Engineer: This site mixes exposed hydrophobic side chains with charged ones, mostly lysine and arginine, so a binder has to cover a greasy surface while accommodating those charges. The target is the NADPH-dependent FMN reductase-like domain-containing protein from Carboxydothermus.

The target sequence is: MAVANSLKYLILSTSPRIGGNSDTAARYVETLLKAKGDGVFLNTSRKKINPCLGCNLCSRDGRCVQKDDMAEIYELLPQINYLVIASPIYAMGLCAQAKAIIDRLQPYWAQKYLLKQSEMQQKRRKGLYLLTAGTNFNTVFTGAEITLKYLNNVLEVEEFRIVGFKNLEEKGEIKKDPNNFNRILEAINQMGVS

The starting 92-residue minibinder is: SEAAEIARIELEAVGRIALPKLDIDDYEEALRKDEGDAGETARRMEQRIRQILAIREEYKDYPEVRRVAQQTLAEVLYANADLFPQYLPTLN

In silico complex, binder last:
Amino acid sequence: MAVANSLKYLILSTSPRIGGNSDTAARYVETLLKAKGDGVFLNTSRKKINPCLGCNLCSRDGRCVQKDDMAEIYELLPQINYLVIASPIYAMGLCAQAKAIIDRLQPYWAQKYLLKQSEMQQKRRKGLYLLTAGTNFNTVFTGAEITLKYLNNVLEVEEFRIVGFKNLEEKGEIKKDPNNFNRILEAINQMGVS
Amino acid sequence: SEAAEIARIELEAVGRIALPKLDIDDYEEALRKDEGDAGETARRMEQRIRQILAIREEYKDYPEVRRVAQQTLAEVLYANADLFPQYLPTLN
């Protein structure tokens, strides 16, 4: 049985709109997690992260050949035990910025299934996924949930919560109802932070 | 357990700190962009600073909450020292 480590988190706020509803949710989480440990908050729209090229070169050594800001995320992922992703829902799925990062996790899929030696397997992670949608469509989160299942597998996320917010059309609207933040706090409380 | 109950109380109290901090972030952005009435924005920011100070006092017997409140206040007050120099002593 491995000894539990102190909380080390990574928060990826993936919205192209800094200060939007999903970014606001991510910043609330950052303040909560700072109480229990250390970590990094990234506004990924301020980063140059190119889409996966589909080149399959990572099949050989489990590393991506592209030289861009994804390198920072690759450096952080093996070190963390708590992952937060915040994304608006665009076109019934995670925003393009979030999807680009997730596509770039292919090296970890290759490590796990082709090379049988994944650096992600040295730790287990908890995941917290904050999703905001401007509509109230019943299936508005379904596409994102399917994609996040892939992420959970390749990053060895053993326990996770999705907190979805519907009908948030305008910037700042998440702040108008304090219950929105209570839902996030309860999700964190249920999973624990360590 | 008692440890789990304390941890829950601390998480909830930190959540109460996080809310005024979100408002402060927005007010700081408004001031940087010269948007709206700067005097009113500063007054609203002061109200949020006072909220965090009150939470720090209410939870003075909870070291994790006190630490987060102190860290949050330091970040805000040093970033806005020209507006709120009278609150800097509260960091001691």
């Amino acid at each position: 049985m491995a000894v539990a480590n102190s909380l080390k988190y990574l928060i990826l706020s993936t919205s192209p709109r800094i200060g939007g509803n999903s970014d606001t949710a991510a910043r609330y989480v950052e303040t909560l997690l700072k109480a229990k440990g250390d970590g990094v908050f990234l506004n990924t729209s301020r980063k140059k992260i190119n889409p996966c090229l589909g080149c399959n070169l990572c099949s050989r050594d489990g590393r991506c050949v592209q030289k861009d800001d994804m390198a920072e995320i690759y450096e952080l992922l093996p070190q963390i035990n708590y992952l937060v992703i915040a994304s608006p829902i665009y076109a019934m799925g995670l925003c393009a910025q979030a999807k680009a990062i997730i596509d770039r996790l292919q090296p970890y899929w290759a490590q796990k299934y082709l090379l049988k030696q994944s650096e992600m397997q040295q730790k287990r992670r908890k995941g917290l996924y904050l999703l905001t949608a401007g509509t109230n469509f019943n299936t508005v989160f379904t596409g994102a949930e399917i994609t996040l299942k892939y992420l959970n597998n390749v990053l060895e996320v053993e326990e996770f919560r999705i907190v979805g917010f519907k009908n948030l059309e305008e910037k700042g609207e998440i702040k108008k109802d304090p219950n929105n933040f209570n839902r996030i706090l309860e999700a964190i409380n249920q999973m624990g932070v360590s | 357990s008692e440890a789990a109950e304390i941890a829950r109380i601390e998480l909830e109290a930190v959540g109460r700190i996080a809310l005024p901090k979100l408002d402060i972030d927005d007010y700081e952005e408004a001031l940087r962009k010269d948007e709206g009435d700067a005097g009113e924005t500063a007054r609203r920011m002061e109200q949020r600073i006072r909220q965090i100070l009150a939470i720090r006092e209410e939870y003075k017997d909870y070291p994790e909450v006190r630490r987060v409140a102190q860290q949050t206040l330091a970040e805000v007050l040093y970033a806005n020292a020209d507006l709120f120099p009278q609150y800097l002593p509260t960091l001691n």

How do they meet?

Analyst: Every structure and outcome here is computed, with no laboratory measurement behind it. The binder's first helix lays Leu11, Val14, Ala18, Leu19 and Leu22 across a helical surface that includes target Tyr28, Thr31, Leu32, Phe181 and Leu185. Its acidic residues pair with target Arg27, Lys36 and Lys175, while the third helix meets target Lys34 and Ala35.

Engineer: Would dropping the binder change R66Y from the panel mean missing a better design?

Analyst: Yes, keep it. It is predicted to bind better than the start and becomes the running best. Neither arginine nor tyrosine at this third-helix position touches the target steadily, and binder Asp26 loses its salt bridge to target Arg27, so the contacts don't explain the gain.

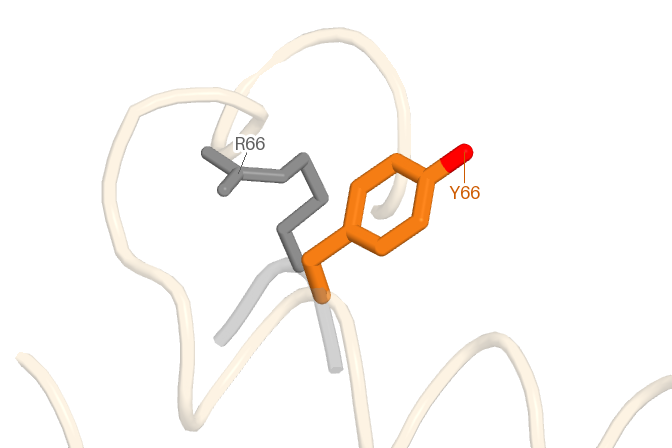
R66Y is shown with the old side chain gray and the new one orange; target residues, blue in close-ups, are too distant to be drawn here. The close-ups each come from a single predicted structure, whose polar contacts are dashed; some don't hold up in repeat predictions, and the text doesn't count them.

Engineer: Would D25A strengthen the modelled grip?

Analyst: No, predicted binding stays roughly where it is, and Asp25 is retained. Alanine removes this first-helix residue's salt bridge to target Arg27. Binder Leu11 also loses target Asn189, and target Lys34 loses its pairing with binder Glu75 while gaining a like-charged neighbour, binder Lys21. The mutant appears to tolerate all of this.

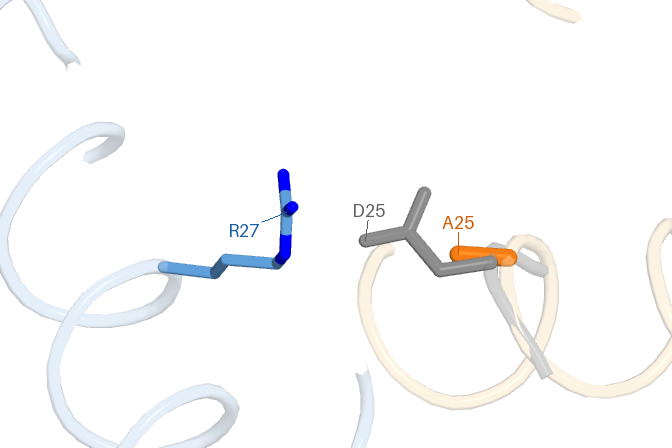
D25A is shown with target Arg27.

Engineer: Is the R67K mutant predicted to be the better binder?

Analyst: No, it is predicted to be comparable, so the running best stands. Arg67, on the binder's third helix, hydrogen-bonds to the backbone of target Lys34 and Ala35. Lysine keeps the charge but makes no lasting contact, which suggests those bonds contribute little.

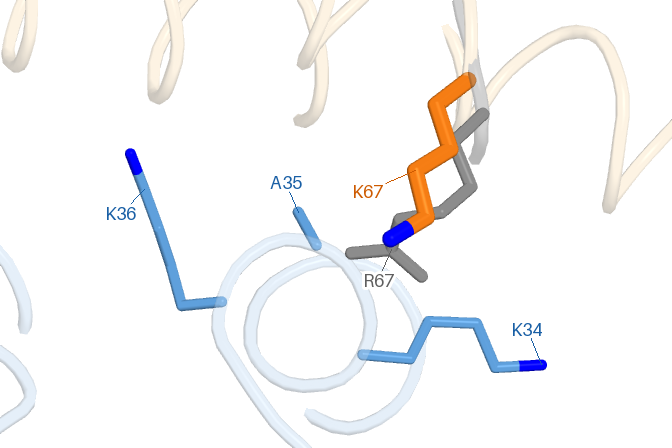
R67K is shown with target Lys34, Ala35 and Lys36.

Engineer: After A18G, does predicted binding go down?

Analyst: Yes, it falls sharply in the prediction, and Ala18 stays. Its methyl group, on the binder's first helix, rests against target Tyr28 and Thr31, which glycine hardly reaches. Binder Leu11 also loses target Ile188, although binder Asp26 regains target Arg27. Glycine probably leaves a packing gap, and its flexibility may loosen the helix.

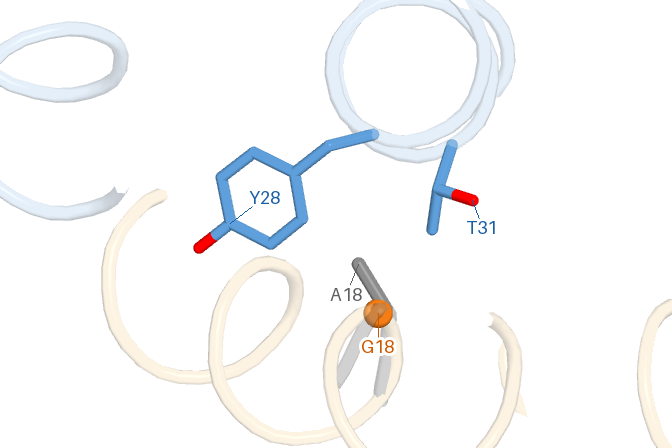
A18G is shown with target Tyr28 and Thr31.

Engineer: What is the expected affinity change for E5R?

Analyst: An increase is expected, and E5R joins R66Y in the running best. This position, early in the binder's first helix, has no stable target contact before or after. Reversing its charge could alter longer-range electrostatics, but the contacts offer no explanation.

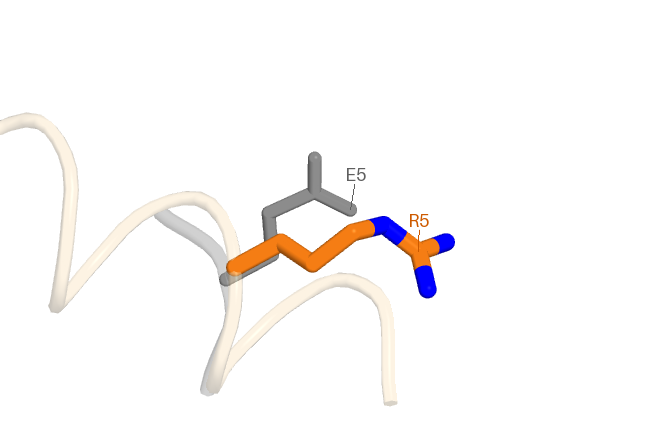
E5R is shown with no target residue near enough to draw.

Engineer: With V14I and V68Y together, would the modelled binder hold on more firmly?

Analyst: No, it is predicted to hold far less firmly, and neither is kept. Binder Val14, on the first helix, sits against target Thr31, Leu32 and Ala35, while binder Val68, on the third, meets target Lys34 and Ala35. The mutant cannot be placed reliably on the target. Both replacements are larger, so crowding is plausible, but neither can be blamed alone.

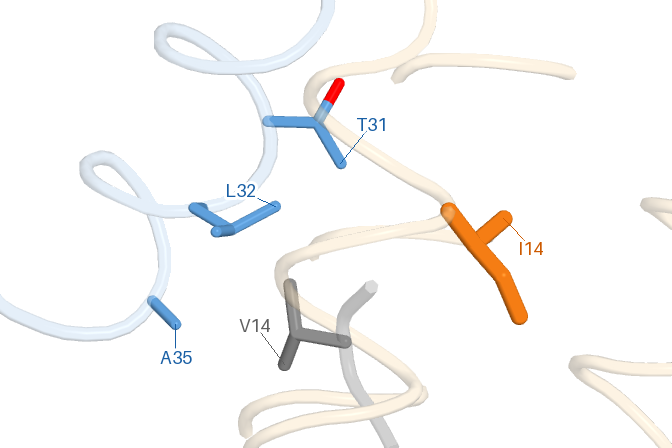
V14I is shown with target Thr31, Leu32 and Ala35, with the mutant laid onto the earlier design's pose.

Engineer: If I leave out R8T with L22W, do I miss a better binder?

Analyst: No, drop the pair, because predicted binding declines steeply. On the binder's first helix, Arg8 forms a salt bridge with target Glu186 and leans on Asn189, while binder Leu22 nestles among target Thr24, Arg27, Tyr28 and Phe181. No dependable arrangement emerges for the mutant. Threonine cannot supply the charge and tryptophan may be too bulky, so either could be responsible.

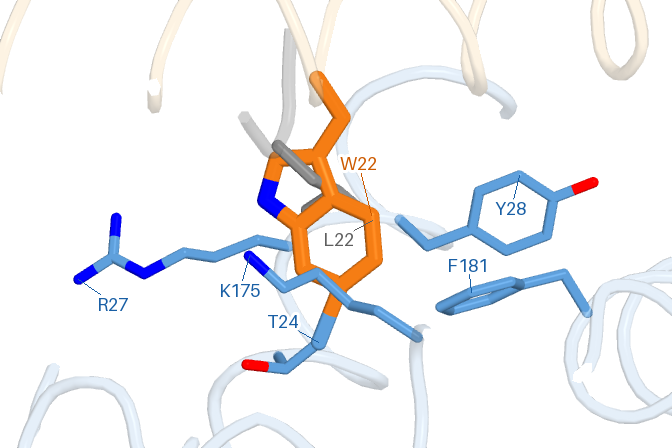
L22W is shown with target Thr24, Arg27, Tyr28, Lys175 and Phe181.

Engineer: Would D26Y tighten the predicted grip?

Analyst: No, it weakens the modelled grip, so Asp26 remains. This aspartate on the binder's first helix pairs with target Lys175, whereas tyrosine only grazes that lysine. The likely cost is a lost charge pair with little packing in return.

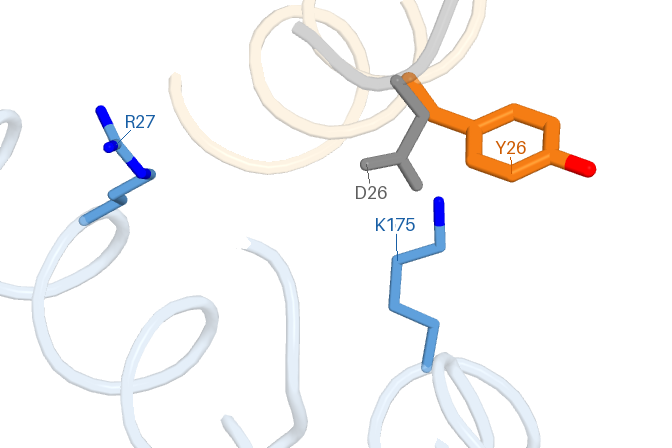
D26Y is shown with target Arg27 and Lys175.

Engineer: With E5R now in place, is the A18G mutant predicted to be better?

Analyst: No, it is predicted to be far worse and is set aside. Binder position 18 again goes from resting on target Tyr28 and Thr31 to scarcely meeting them. No other contact is lost this time, which points more directly to the missing methyl group.

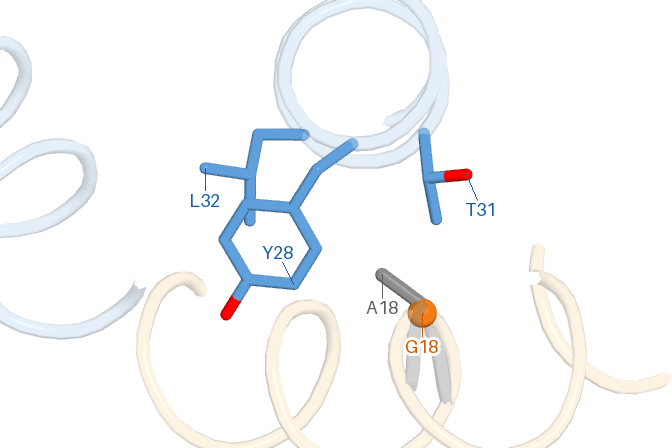
A18G is shown with target Tyr28, Thr31 and Leu32.

Engineer: Does computed binding fall after L22K with D25A?

Analyst: Yes, computed binding falls a long way, and the running best is unchanged. Binder Leu22 fills the space by target Tyr28 and Phe181, and binder Asp25 lies against target Arg27 in a salt bridge. The mutant's placement is uncertain. Since D25A alone is about neutral in an earlier design, suspicion falls on putting a charged lysine into a largely hydrophobic spot, though that remains an inference.

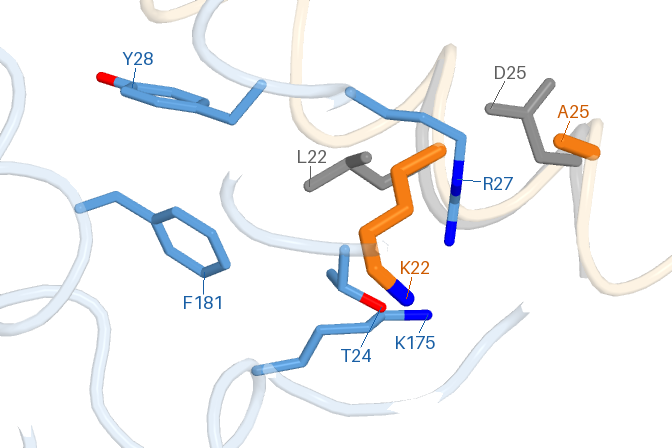
L22K and D25A are shown on the earlier design's pose with target Thr24, Arg27, Tyr28, Lys175 and Phe181.

Engineer: What affinity change is expected from V14A with E64A?

Analyst: A predicted increase, so both enter the running best. Binder Val14 touches target Thr31, Leu32 and Ala35, while alanine keeps only Leu32. Binder position 64, on the third helix, just brushes target Ala35 either way. Elsewhere, binder Ala7 gains a backbone hydrogen bond to target Lys36, and binder Ile17 settles against target Thr31. A smaller residue at 14 may let the helix sit closer, but the credit belongs to the pair.

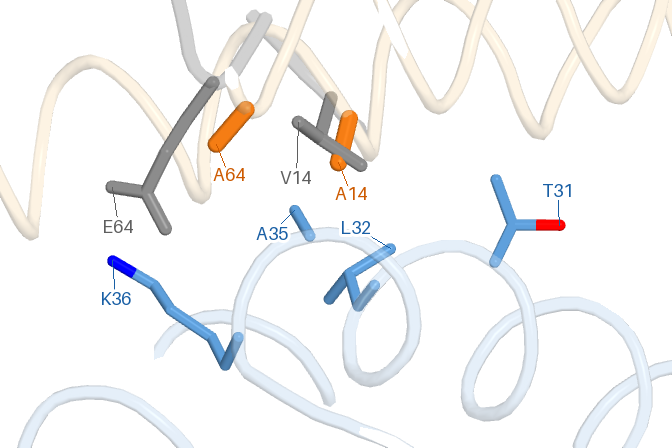
V14A and E64A are shown with target Thr31, Leu32, Ala35 and Lys36.

Engineer: If the binder carried D25N, would it be expected to hold more firmly?

Analyst: No, less firmly by prediction, so Asp25 is kept. That binder residue both lies against target Arg27 and pairs with its charge, while neutral asparagine makes only glancing contact. The bridge from binder Glu75 to target Lys34 also goes. Yet D25A loses both bridges in an earlier design at no clear cost, so lost charge pairing is an incomplete explanation. The intervening changes may matter.

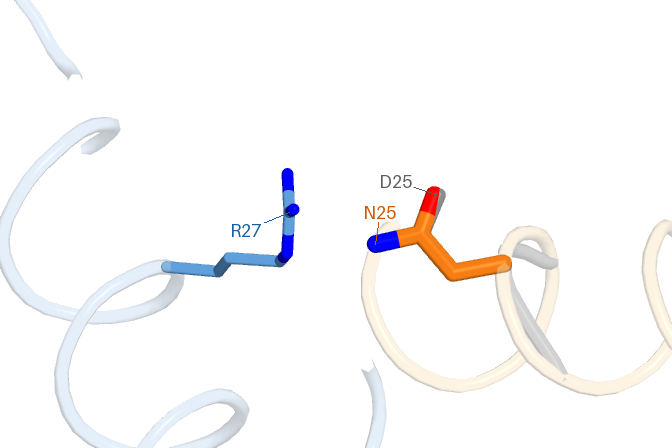
D25N is shown with target Arg27.

Engineer: Would omitting A18G with D82A cost the panel a better binder?

Analyst: No, leave it out, as predicted binding is much poorer. Binder Ala18 contacts target Tyr28 and Thr31, whereas Asp82, on the binder's third helix, has no steady target partner. The mutant has no trustworthy docked position. A18G could account for that, given its effect alone, but the part played by D82A is unknown.

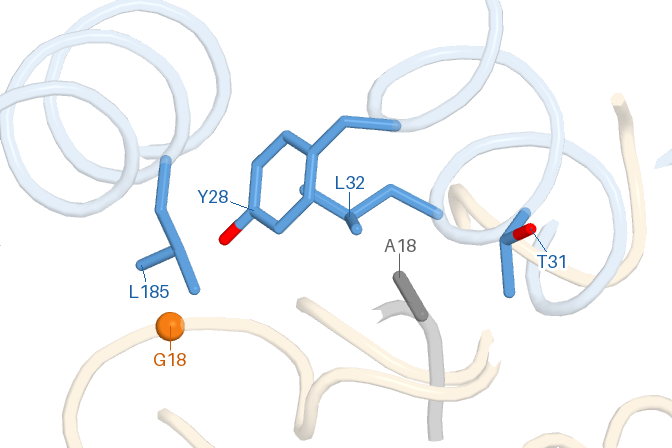
A18G is shown on the earlier design's pose with target Tyr28, Thr31, Leu32 and Leu185.

Engineer: Would A14L with L22H strengthen the computed grip?

Analyst: No, the predicted grip weakens greatly, and neither is carried forward. Binder Ala14 rests on target Leu32, and binder Leu22 on target Thr24, Arg27, Tyr28 and Phe181. The mutant complex is too uncertain to read new contacts from. Leucine may overfill position 14, and polar histidine may be a poor substitute at 22, but their effects cannot be separated.

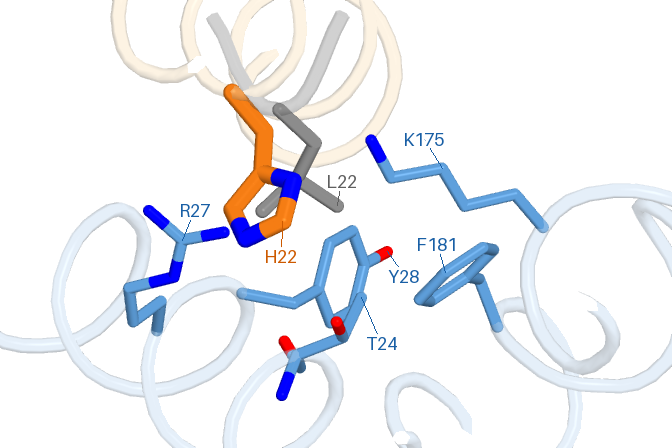
L22H is shown with target Thr24, Arg27, Tyr28, Lys175 and Phe181.

Engineer: Is K33W predicted to give the better binder?

Analyst: No, it is predicted to be far worse, so Lys33 stays. This lysine, late in the binder's first helix, lies near target Lys171. Removing a like charge might seem helpful, yet the tryptophan mutant finds no convincing position on the target. The contacts don't account for this.

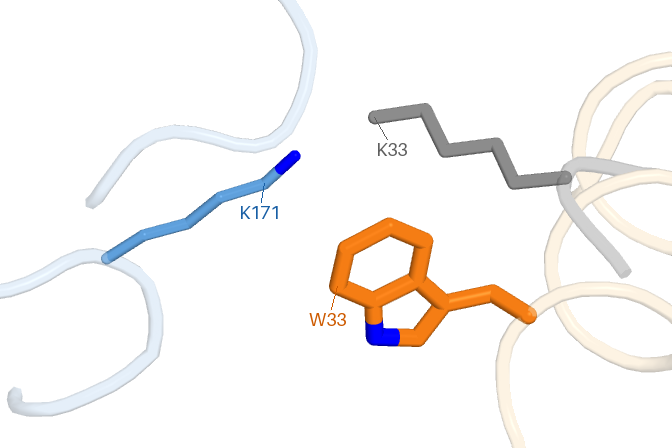
K33W is shown on the earlier design's pose with target Lys171.

Engineer: After A18T, does modelled binding go down?

Analyst: Yes, modelled binding drops heavily, and alanine is retained. Binder Ala18 fits against target Tyr28 and Thr31, but with threonine no reliable complex is predicted. Threonine is larger, polar and branched near the backbone, so it may crowd that spot or suit the helix less well.

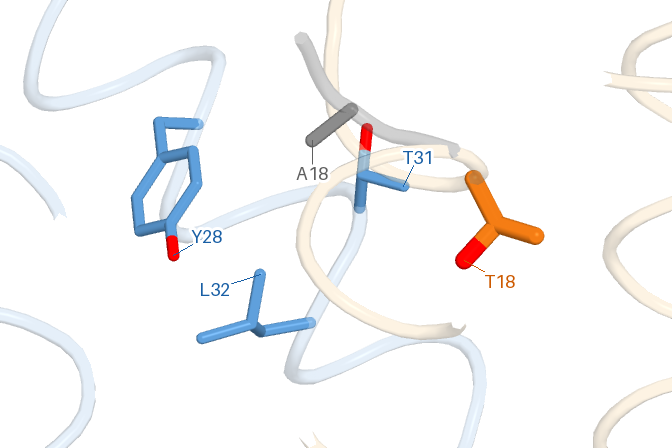
A18T is shown on the earlier design's pose with target Tyr28, Thr31 and Leu32.

Engineer: What is the expected affinity change for A18G alone, with V14A and E64A present?

Analyst: A large decrease is expected, and the running best stands. Glycine in the binder again all but loses alanine's contact with target Tyr28 and Thr31. Taken with threonine, this suggests a closely fitted position where a helix-favoring residue with a single methyl group suits best.

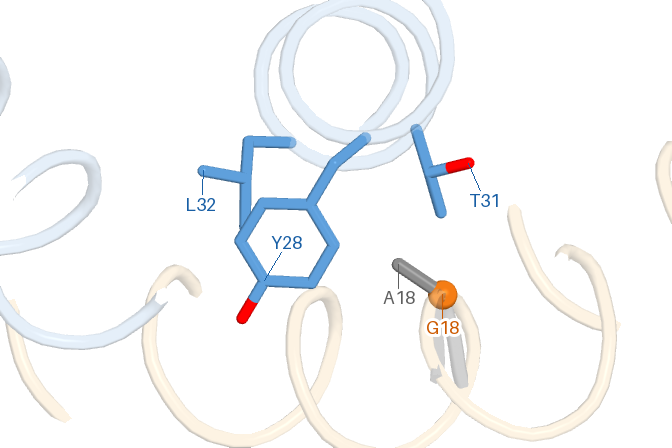
A18G is shown beside target Tyr28, Thr31 and Leu32.

Engineer: Which design comes out best overall?

Analyst: The one carrying E5R, V14A, E64A and R66Y. It is predicted to bind far better than the start, and its interface is modelled with confidence.

Its sequence is: SEAARIARIELEAAGRIALPKLDIDDYEEALRKDEGDAGETARRMEQRIRQILAIREEYKDYPAVYRVAQQTLAEVLYANADLFPQYLPTLN

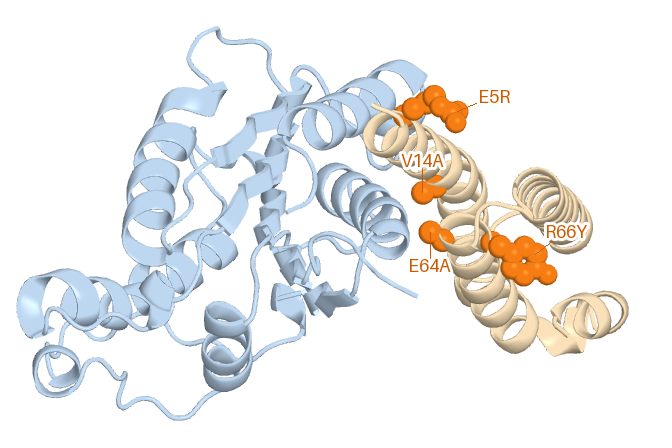
The whole final complex is shown with the target pale blue, the binder pale orange and the side chains that differ from the start as orange spheres.

Engineer: So what does this target want from a binder?

Analyst: The predictions favor a first helix with a closely fitted hydrophobic face. Binder Leu11 covers target Leu32, Leu185 and Ile188, binder Leu19 and Leu22 cover target Tyr28 and Phe181, and small alanines sit between them at 14 and 18. The evidence is clearest for Ala18. Support for Ala14 and Leu22 comes from paired changes, and for Leu11 and Leu19 from contacts alone.

Around that face, they favor complementary charges, particularly binder Asp26 for target Lys175 and, in the final design, binder Asp25 for target Arg27. Binder Arg8, Glu10, Asp23, Glu29 and Glu75 add further salt bridges. Binder Arg5 and Tyr66 are favored too, without steady target contact.

They argue against glycine or threonine at binder position 18, tyrosine at 26, asparagine at 25 and tryptophan at 33. More tentatively, they disfavor extra bulk at 14 or 68, and aromatic or charged replacements for Leu22.